# Fitting a minibinder to Armadillo repeat-containing protein 7

The binder in this example covers a largely helical surface of Armadillo repeat-containing protein 7 from Decapoda, where aromatic and aliphatic side chains lie among polar and charged ones. All structures and outcomes described here are computed, and none rests on a binding measurement.

Target sequence: MGLTVYGREGVKGRDAHTTREHVKGMFSSHEQLVKRSGKKGVDRPQYLKELVEEFLTSDSIDCRKQVLANLANFAYDPINYQWFRRLKIIDIFLDQASEGTSDLRSFAVAGLCNLALDLENKQYILKNGGVSLLHECLLMEDETVVTSALTTLMFLVTPESKSEVTSTKVVSQVMNKVKSDNPRIQNLAKIFLLDYCTTEQVREAEEGEQK

The binder has 65 residues arranged in four helices.

Starting sequence: MAELMLKIMRATFKLLEQGYDYDEGIKEIRKEFPGVSKDLIKKLVLIVMLKMEMNFEDLEKLLRQ

The predicted pose of the binder on its target:
Amino acid sequence: MGLTVYGREGVKGRDAHTTREHVKGMFSSHEQLVKRSGKKGVDRPQYLKELVEEFLTSDSIDCRKQVLANLANFAYDPINYQWFRRLKIIDIFLDQASEGTSDLRSFAVAGLCNLALDLENKQYILKNGGVSLLHECLLMEDETVVTSALTTLMFLVTPESKSEVTSTKVVSQVMNKVKSDNPRIQNLAKIFLLDYCTTEQVREAEEGEQK
Amino acid sequence: MAELMLKIMRATFKLLEQGYDYDEGIKEIRKEFPGVSKDLIKKLVLIVMLKMEMNFEDLEKLLRQ
């Protein structure tokens, strides 16, 4: 149902003539990467490495935000998954999801969400405190952060991680999200409870809540 | 595995553009990709839904081909 977001007018701001050109250049795409490299193809590991270096060395908050958003964007493409481990970009996302300002945190959690589909990245996130971090993100007021955190938690469920990801504490927090007036958060919370939790886990969380 | 995930995400994007919801999308993708686990299909449908609402030009280009 959310397909109208991709319309020509609703997202690009008000003045299509001028704003279009500037907004179009703000995010690095595969096509933009090729243009920067001239006629040569883009060396993805090298470009990702350059983005990491820029993030770590820049004093500009706007530059850091743009770079982190681009890194999170590249995390959507599964072809890049191994490089996010090798270049320690997952560690940047974990750090910024915990310590970053609102936009940096939002981009970092989105990056974790994009990476959590891959088995090796999922295991890395689980091993390095990702579940506890994402639990904390559920308590935040930023609905984009909550949406990404809830989705990422669902992606992190494996037979081995289920008891940690669907602990009584997490289930209680997700049950509160069923009451959200944000339809996306409400739907995600319902999916979490129905698809990843047992009836007993929900019952146990209800009992703890009523105390 | 990367190529299969992209295939599924592209098919999902087309269905969601046609107005399919989460449950309808999962049903159709399972028919098209019967050898893929239901859990992976659910997660891929969910992430495509979320990303379409974020209006990433790169995502639309990748998924539309």

Each mutant carries one or more swaps in the binder and is compared with the template, meaning the best design so far. The starting design is the first template.

## 1. Asp39Glu

With Asp39Glu, predicted binding is weaker. Asp39, in binder helix 3, forms a hydrogen bond with target Tyr196. Glutamate keeps the charge but reaches one methylene further, which may spoil that geometry. The mutant cannot be placed reliably on the target, so this explanation is tentative. The template is unchanged.

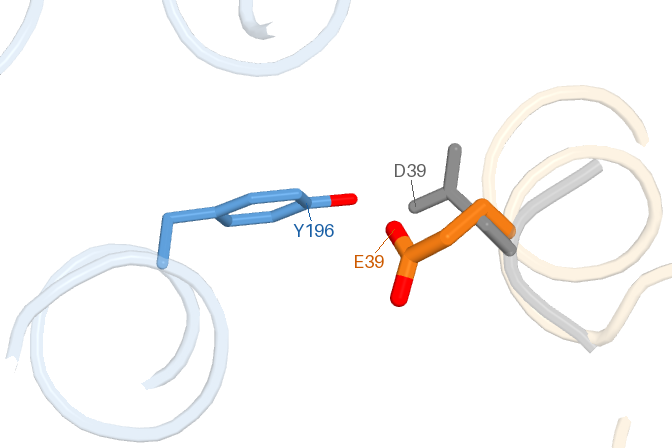
Asp39Glu beside target Tyr196, with the mutant laid onto the template's pose, the old side chain in gray, the new in orange and the target in blue. Dashes in these pictures mark polar contacts in a single prediction; a bond that most other predictions lack is treated as absent in the text.

## 2. Asp39Ser, Lys42Glu and Met54Ile

Combining Asp39Ser, Lys42Glu and Met54Ile in helix 3 gives a poorer predicted binder. In the template, Asp39 bonds to target Tyr196, Lys42 forms a salt bridge with target Asp195, and Met54 has no consistent partner. Glutamate at 42 could turn attraction into repulsion, but the mutant's placement is uncertain and no swap can be blamed alone. None is kept.

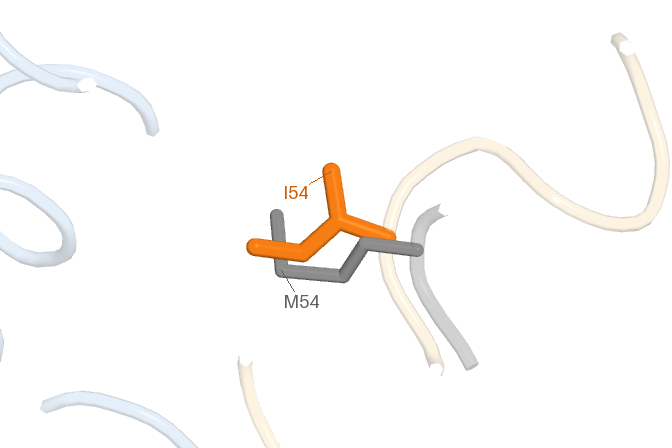
Met54Ile, laid onto the template's pose, with no target residue near enough to draw.

## 3. Phe56Leu

Phe56Leu is predicted to diminish binding. Phe56 sits in the loop between binder helices 3 and 4 and only grazes target Asn73. So faint a contact does not explain the loss, and the mutant has no dependable modelled position to inspect. The template keeps its phenylalanine.

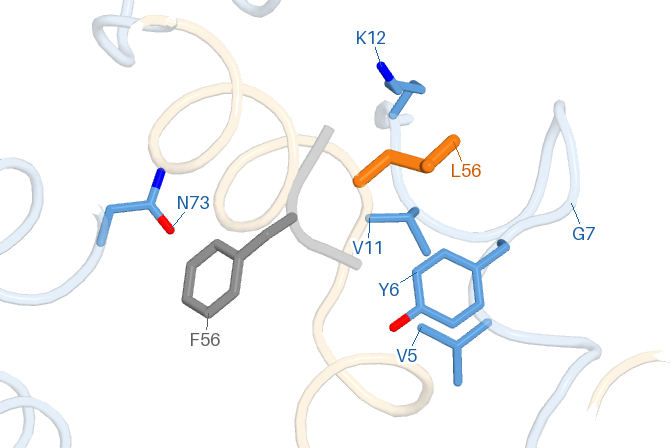
Phe56Leu, laid onto the template's pose, near target Val5, Tyr6, Val11 and Asn73.

## 4. Lys43Asn

The Lys43Asn mutant is a better predicted binder. Lys43, in helix 3, rests against target Leu117, Phe155 and Tyr196, but brings its positive charge close to target Lys122. The shorter, neutral asparagine still touches Phe155 and forms a hydrogen bond with Tyr196. Relief of repulsion, together with that bond, probably accounts for the gain.

The binder also shifts. Its Ala2 reaches target Ile79 and its Tyr22 bonds to target Asp195, although its Asp23 now lies near that same negative charge. Binder Asp39 loses its bond to target Tyr196, and binder Ile47 leaves target Asn114. This mutant becomes the template.

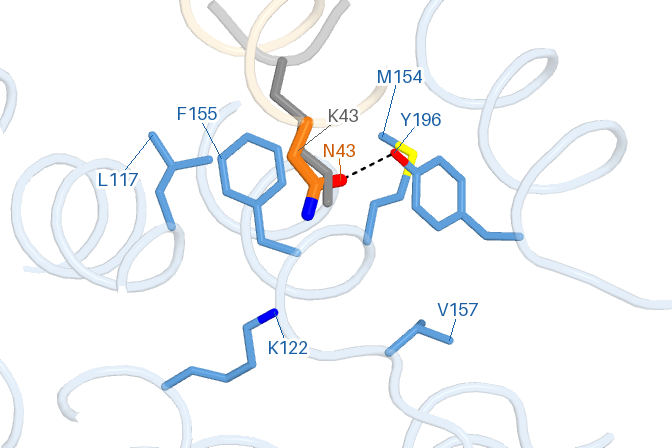
Lys43Asn among target Leu117, Lys122, Phe155 and Tyr196.

## 5. Arg64Glu

Arg64Glu leaves predicted binding about the same. The pose moves, but neither side chain at this helix 4 position holds a contact with the target, which may be why a charge reversal is tolerated. The swap is not carried forward.

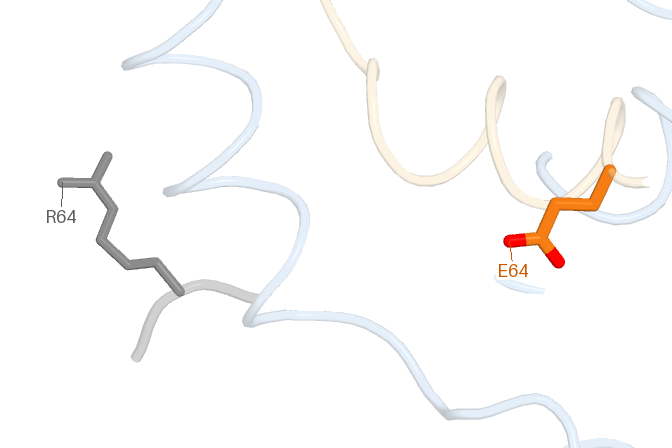
Arg64Glu, with the template laid onto the new pose and no target residue close enough to show.

## 6. Ile47Phe

Predicted binding is much stronger with Ile47Phe. From the middle of helix 3, isoleucine touches target Leu117 and Phe155. Phenylalanine retains both and extends to target Tyr76 and Asn114, suggesting that its broad ring fills a mostly nonpolar space that isoleucine leaves partly empty.

As the binder resettles, its Leu50 meets target Arg184, and its Met54 meets target Thr147 and Arg184. The template now carries Asn43 and Phe47.

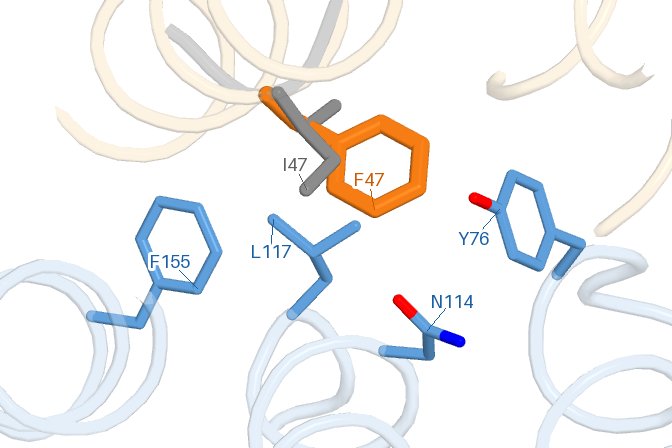
Ile47Phe among target Tyr76, Asn114, Leu117 and Phe155, with the template laid onto the new pose.

## 7. Ala2Tyr, Glu53Lys and Lys61Val

Together, Ala2Tyr, Glu53Lys and Lys61Val make a far poorer predicted binder. In helix 1, Tyr2 touches target Pro78 and Ile79, just as alanine does. In helix 4, Val61 gives up only a glancing contact with target Glu31. In helix 3, Lys53 still lies against target Arg184 and makes a backbone hydrogen bond to it, but glutamate's salt bridge is gone.

Binder Met5 also loses target Leu117, and binder Leu50 loses target Thr147 and Arg184. The charge reversal is a plausible cause, though this mutant does not isolate it. The template stands.

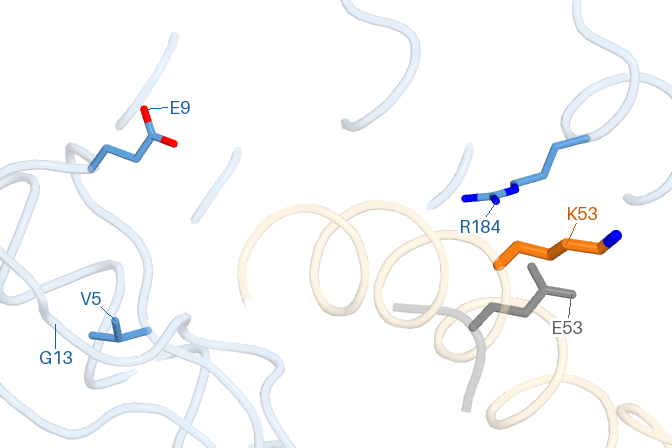
Glu53Lys with target Val5, Glu9, Gly13 and Arg184.

## 8. Phe47Lys, Asp58Leu and Leu62Val

The swaps Phe47Lys, Asp58Leu and Leu62Val are predicted to diminish binding sharply. Lys47 stays against target Tyr76, Leu117 and Phe155, and forms hydrogen bonds with target Tyr81 and the backbone of Tyr76 and Asn114. These may not repay the cost of drawing a charge out of water.

In helix 4, Leu58 trades a faint contact with target His30 for Phe107 and Ala110, while Val62 moves from target Tyr76 and Asp77 to Phe107. Binder Lys51 switches its hydrogen bond from target Asn114 to Asn73. The swaps' effects cannot be separated, and all are dropped.

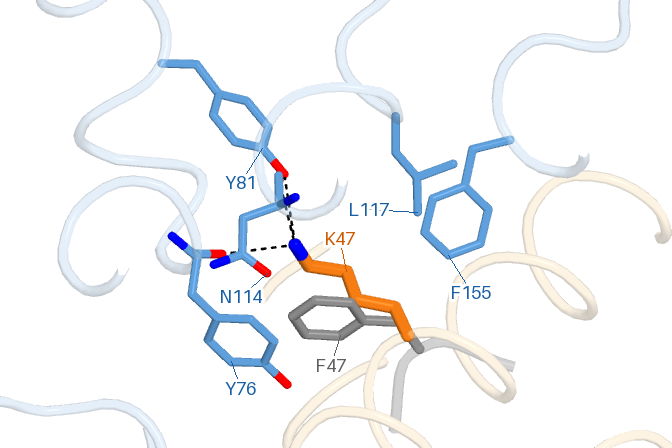
Phe47Lys among target Tyr76, Tyr81, Asn114, Leu117 and Phe155.

## 9. Phe56Ala

After Phe56Ala, predicted binding is much weaker. Neither loop residue has a lasting target contact, so the effect appears indirect, perhaps through the shape of the loop. The binder moves, bringing its Met9 and Phe13 onto the target patch of Val23, Lys24 and Phe27. Meanwhile its Phe47 loses target Tyr76, its Leu50 leaves target Arg184, and its Glu53 loses the salt bridge to that arginine. The template is retained.

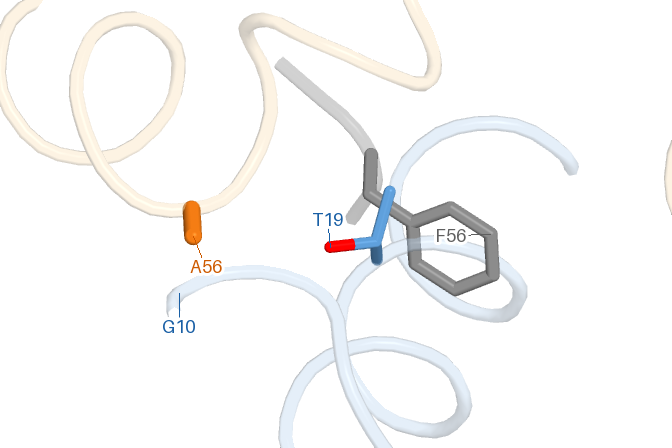
Phe56Ala near target Gly10 and Thr19, with the template laid onto the new pose.

## 10. Gln65Glu

The Gln65Glu mutant is a comparable predicted binder. This is the binder's last residue, and neither amide nor acid engages the target steadily, so the added charge presumably has little to act on. Gln65 stays.

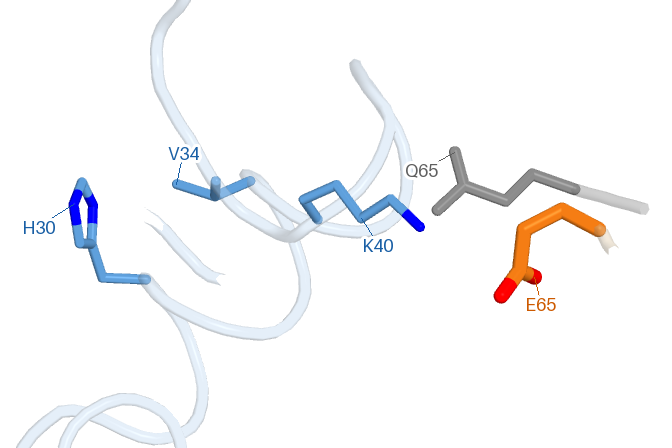
Gln65Glu with target His30, Val34 and Lys40.

## 11. Met9Trp

Met9Trp is predicted to diminish binding greatly. Methionine, in helix 1, only brushes target Pro78 and Leu117, whereas tryptophan lies against target Phe27 and Tyr76. However, binder Leu50 loses target Thr147 and Arg184, and binder Met54 also loses Thr147. The bulky ring seems to gain its contacts by displacing helix 3, and the swap is set aside.

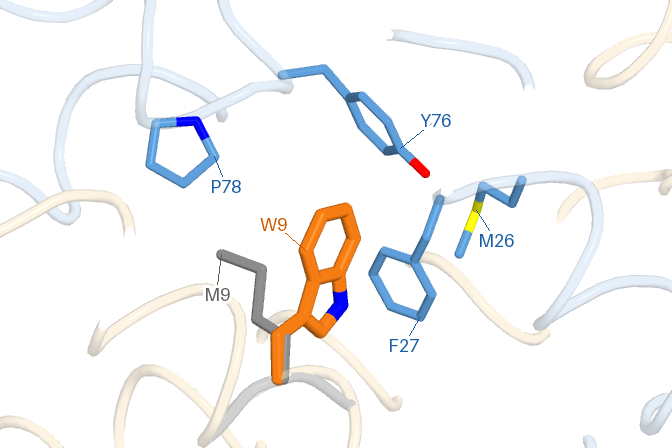
Met9Trp beside target Met26, Phe27, Tyr76 and Pro78, with the template laid onto the new pose.

## 12. Asp58Ala

Predicted binding is essentially unchanged by Asp58Ala. The aspartate in helix 4 skims target His30, and after a shift in pose the alanine touches target Tyr76. Exchanging a marginal contact for that of a methyl group apparently matters little. The template keeps Asp58.

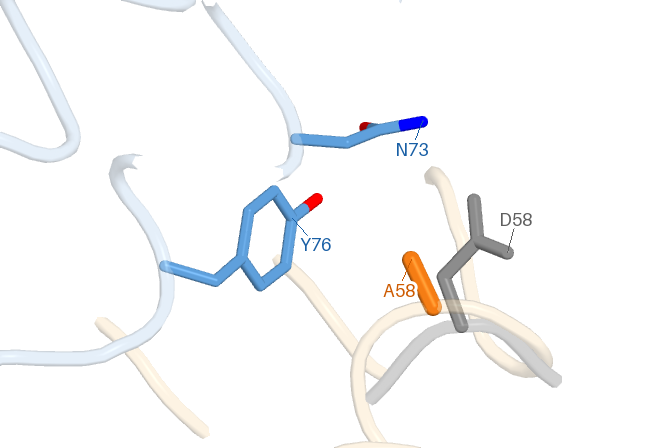
Asp58Ala near target Asn73 and Tyr76, with the template laid onto the new pose.

## 13. Asn43Arg

Asn43Arg yields a much poorer predicted binder. Arginine still touches target Phe155 and bonds to the backbone of target Phe155 and Val157, while binder Leu59 gains target Tyr76. Yet the hydrogen bond to target Tyr196 disappears, and a positive charge returns beside target Lys122. Both lysine and arginine fare worse than asparagine here, which suggests that the site disfavors long, positive side chains. Asn43 remains.

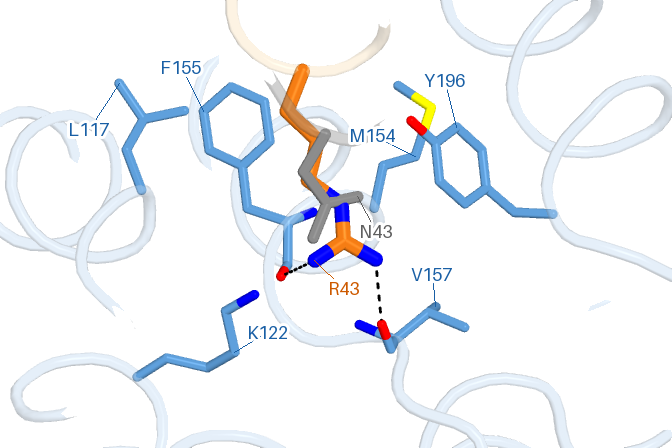
Asn43Arg among target Lys122, Phe155, Val157 and Tyr196.

## 14. Glu53Tyr

With Glu53Tyr, predicted binding is far weaker. Glutamate pairs with target Arg184, whereas tyrosine finds no stable partner. Nearby contacts also lapse: binder Leu50, Lys51 and Met54 lose their packing against target Arg184, Tyr76 and Thr147, respectively. This single swap supports the idea that the salt bridge secures the end of helix 3. The template is unchanged.

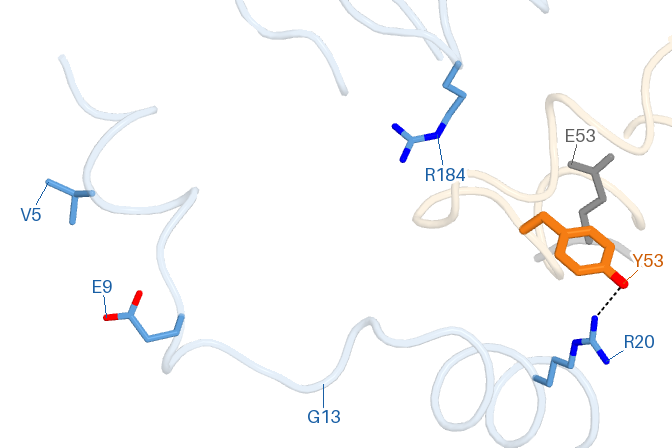
Glu53Tyr with target Val5, Glu9, Arg20 and Arg184.

## 15. Lys51Leu, Glu53Phe and Met54Ala

The mutant carrying Lys51Leu, Glu53Phe and Met54Ala is a far poorer predicted binder. Lys51 lies along target Tyr76 and bonds to target Asn114, but leucine instead meets target Leu3, Val23 and Phe27. Phe53 merely grazes target Arg184, without a salt bridge. Ala54 gives up target Thr147 and Arg184 for a light touch on Thr19.

Binder helix 1 gains contacts with target Val23 and Phe27, while binder Tyr22 loses target Ile191 and binder Leu46 loses target Thr151 and Phe155. Removing the polar pairings may let the binder slide, although no single swap is shown to be responsible. None is adopted.

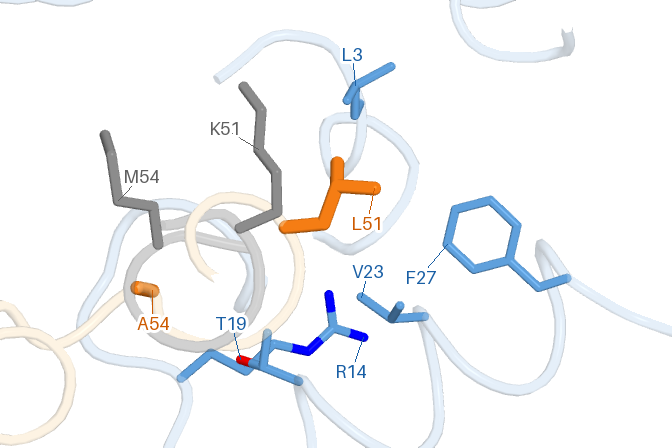
Lys51Leu and Met54Ala near target Leu3, Thr19, Val23 and Phe27, with the template laid onto the new pose.

## 16. Glu53Asp, Asn55Gly and Phe56Ala

Glu53Asp, Asn55Gly and Phe56Ala are together predicted to boost binding. The shorter Asp53 preserves the salt bridge with target Arg184 and adds a backbone hydrogen bond to it. In the loop, Gly55 gives up asparagine's hydrogen bond to target Tyr76, which Ala56 now lightly touches. Binder Leu59 replaces binder Leu62 against that tyrosine, while binder Leu46 and Met54 lose target Thr151 and Thr147, respectively.

Phe56Ala alone greatly weakens predicted binding, so its effect appears to depend on its neighbors. Glycine may let the loop bend in a way that suits the shorter acid and the alanine, but the credit belongs to the set. All three swaps enter the template.

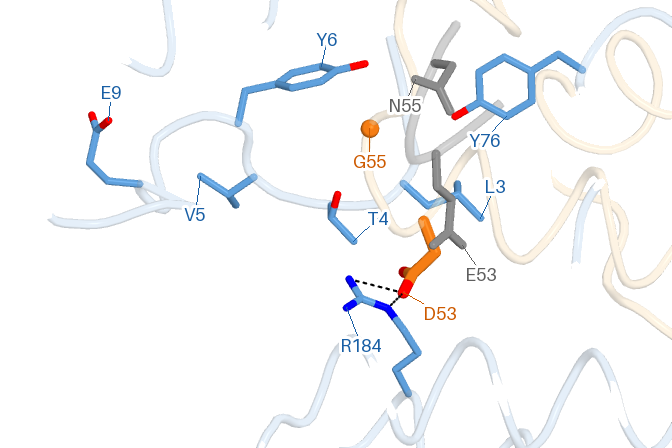
Glu53Asp and Asn55Gly with target residues including Val5, Glu9, Tyr76 and Arg184.

## 17. Phe47Asp

Phe47Asp makes predicted binding much weaker. Aspartate touches target Leu117 and Phe155 but no longer reaches Tyr76 or Asn114. Binder Lys42 and Leu46 also lose target Tyr196, and binder Asp53 loses its backbone hydrogen bond to target Arg184. The small acid probably underfills the site while placing a charge in nonpolar surroundings. Phe47 stays.

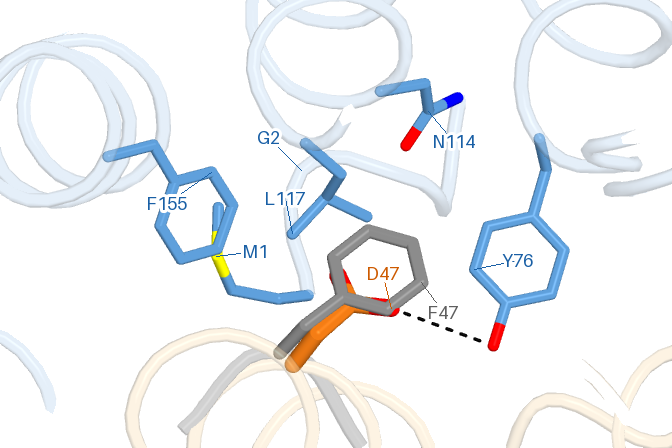
Phe47Asp among target Tyr76, Asn114, Leu117 and Phe155.

## The resulting design

Mutant 16 is the best overall. It carries Lys43Asn, Ile47Phe, Glu53Asp, Asn55Gly and Phe56Ala. Its interface is modelled with confidence, and its predicted binding is much stronger than that of the starting design.

Final sequence: MAELMLKIMRATFKLLEQGYDYDEGIKEIRKEFPGVSKDLIKNLVLFVMLKMDMGAEDLEKLLRQ

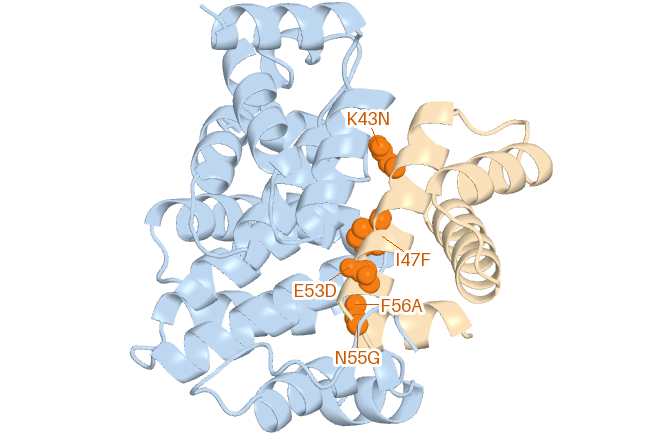
The whole final complex, with the target in pale blue, the binder in pale orange and the side chains that differ from the start as orange spheres.

## What this target wants from a binder

The predictions favor an interface built around binder helix 3. Position 47 does best with an aromatic ring spanning target Tyr76, Asn114, Leu117 and Phe155. Position 43 suits a compact, neutral side chain that can hydrogen-bond to target Tyr196, and position 53 suits an acid paired with target Arg184.

Other modelled contacts support this core, although their preferences are less well tested. Binder Leu46, Leu50 and Met54 together lay nonpolar side chains across target Thr147, Thr151, Met154, Phe155 and Arg184, and binder Lys51 bonds to target Asn114. On the flanks, helix 1 covers target Pro78, binder Tyr22 bonds to target Asp195, and helix 4 meets target Phe27 and Tyr76.

The predictions disfavor a positive charge at binder position 43, a charged residue at 47, loss of the acid at 53 and the bulk of tryptophan at 9. They are largely indifferent to the charge swaps tried at 64 and 65. In the loop, they favor alanine at 56 only in the company of Asp53 and Gly55, so that stretch is best treated as a unit.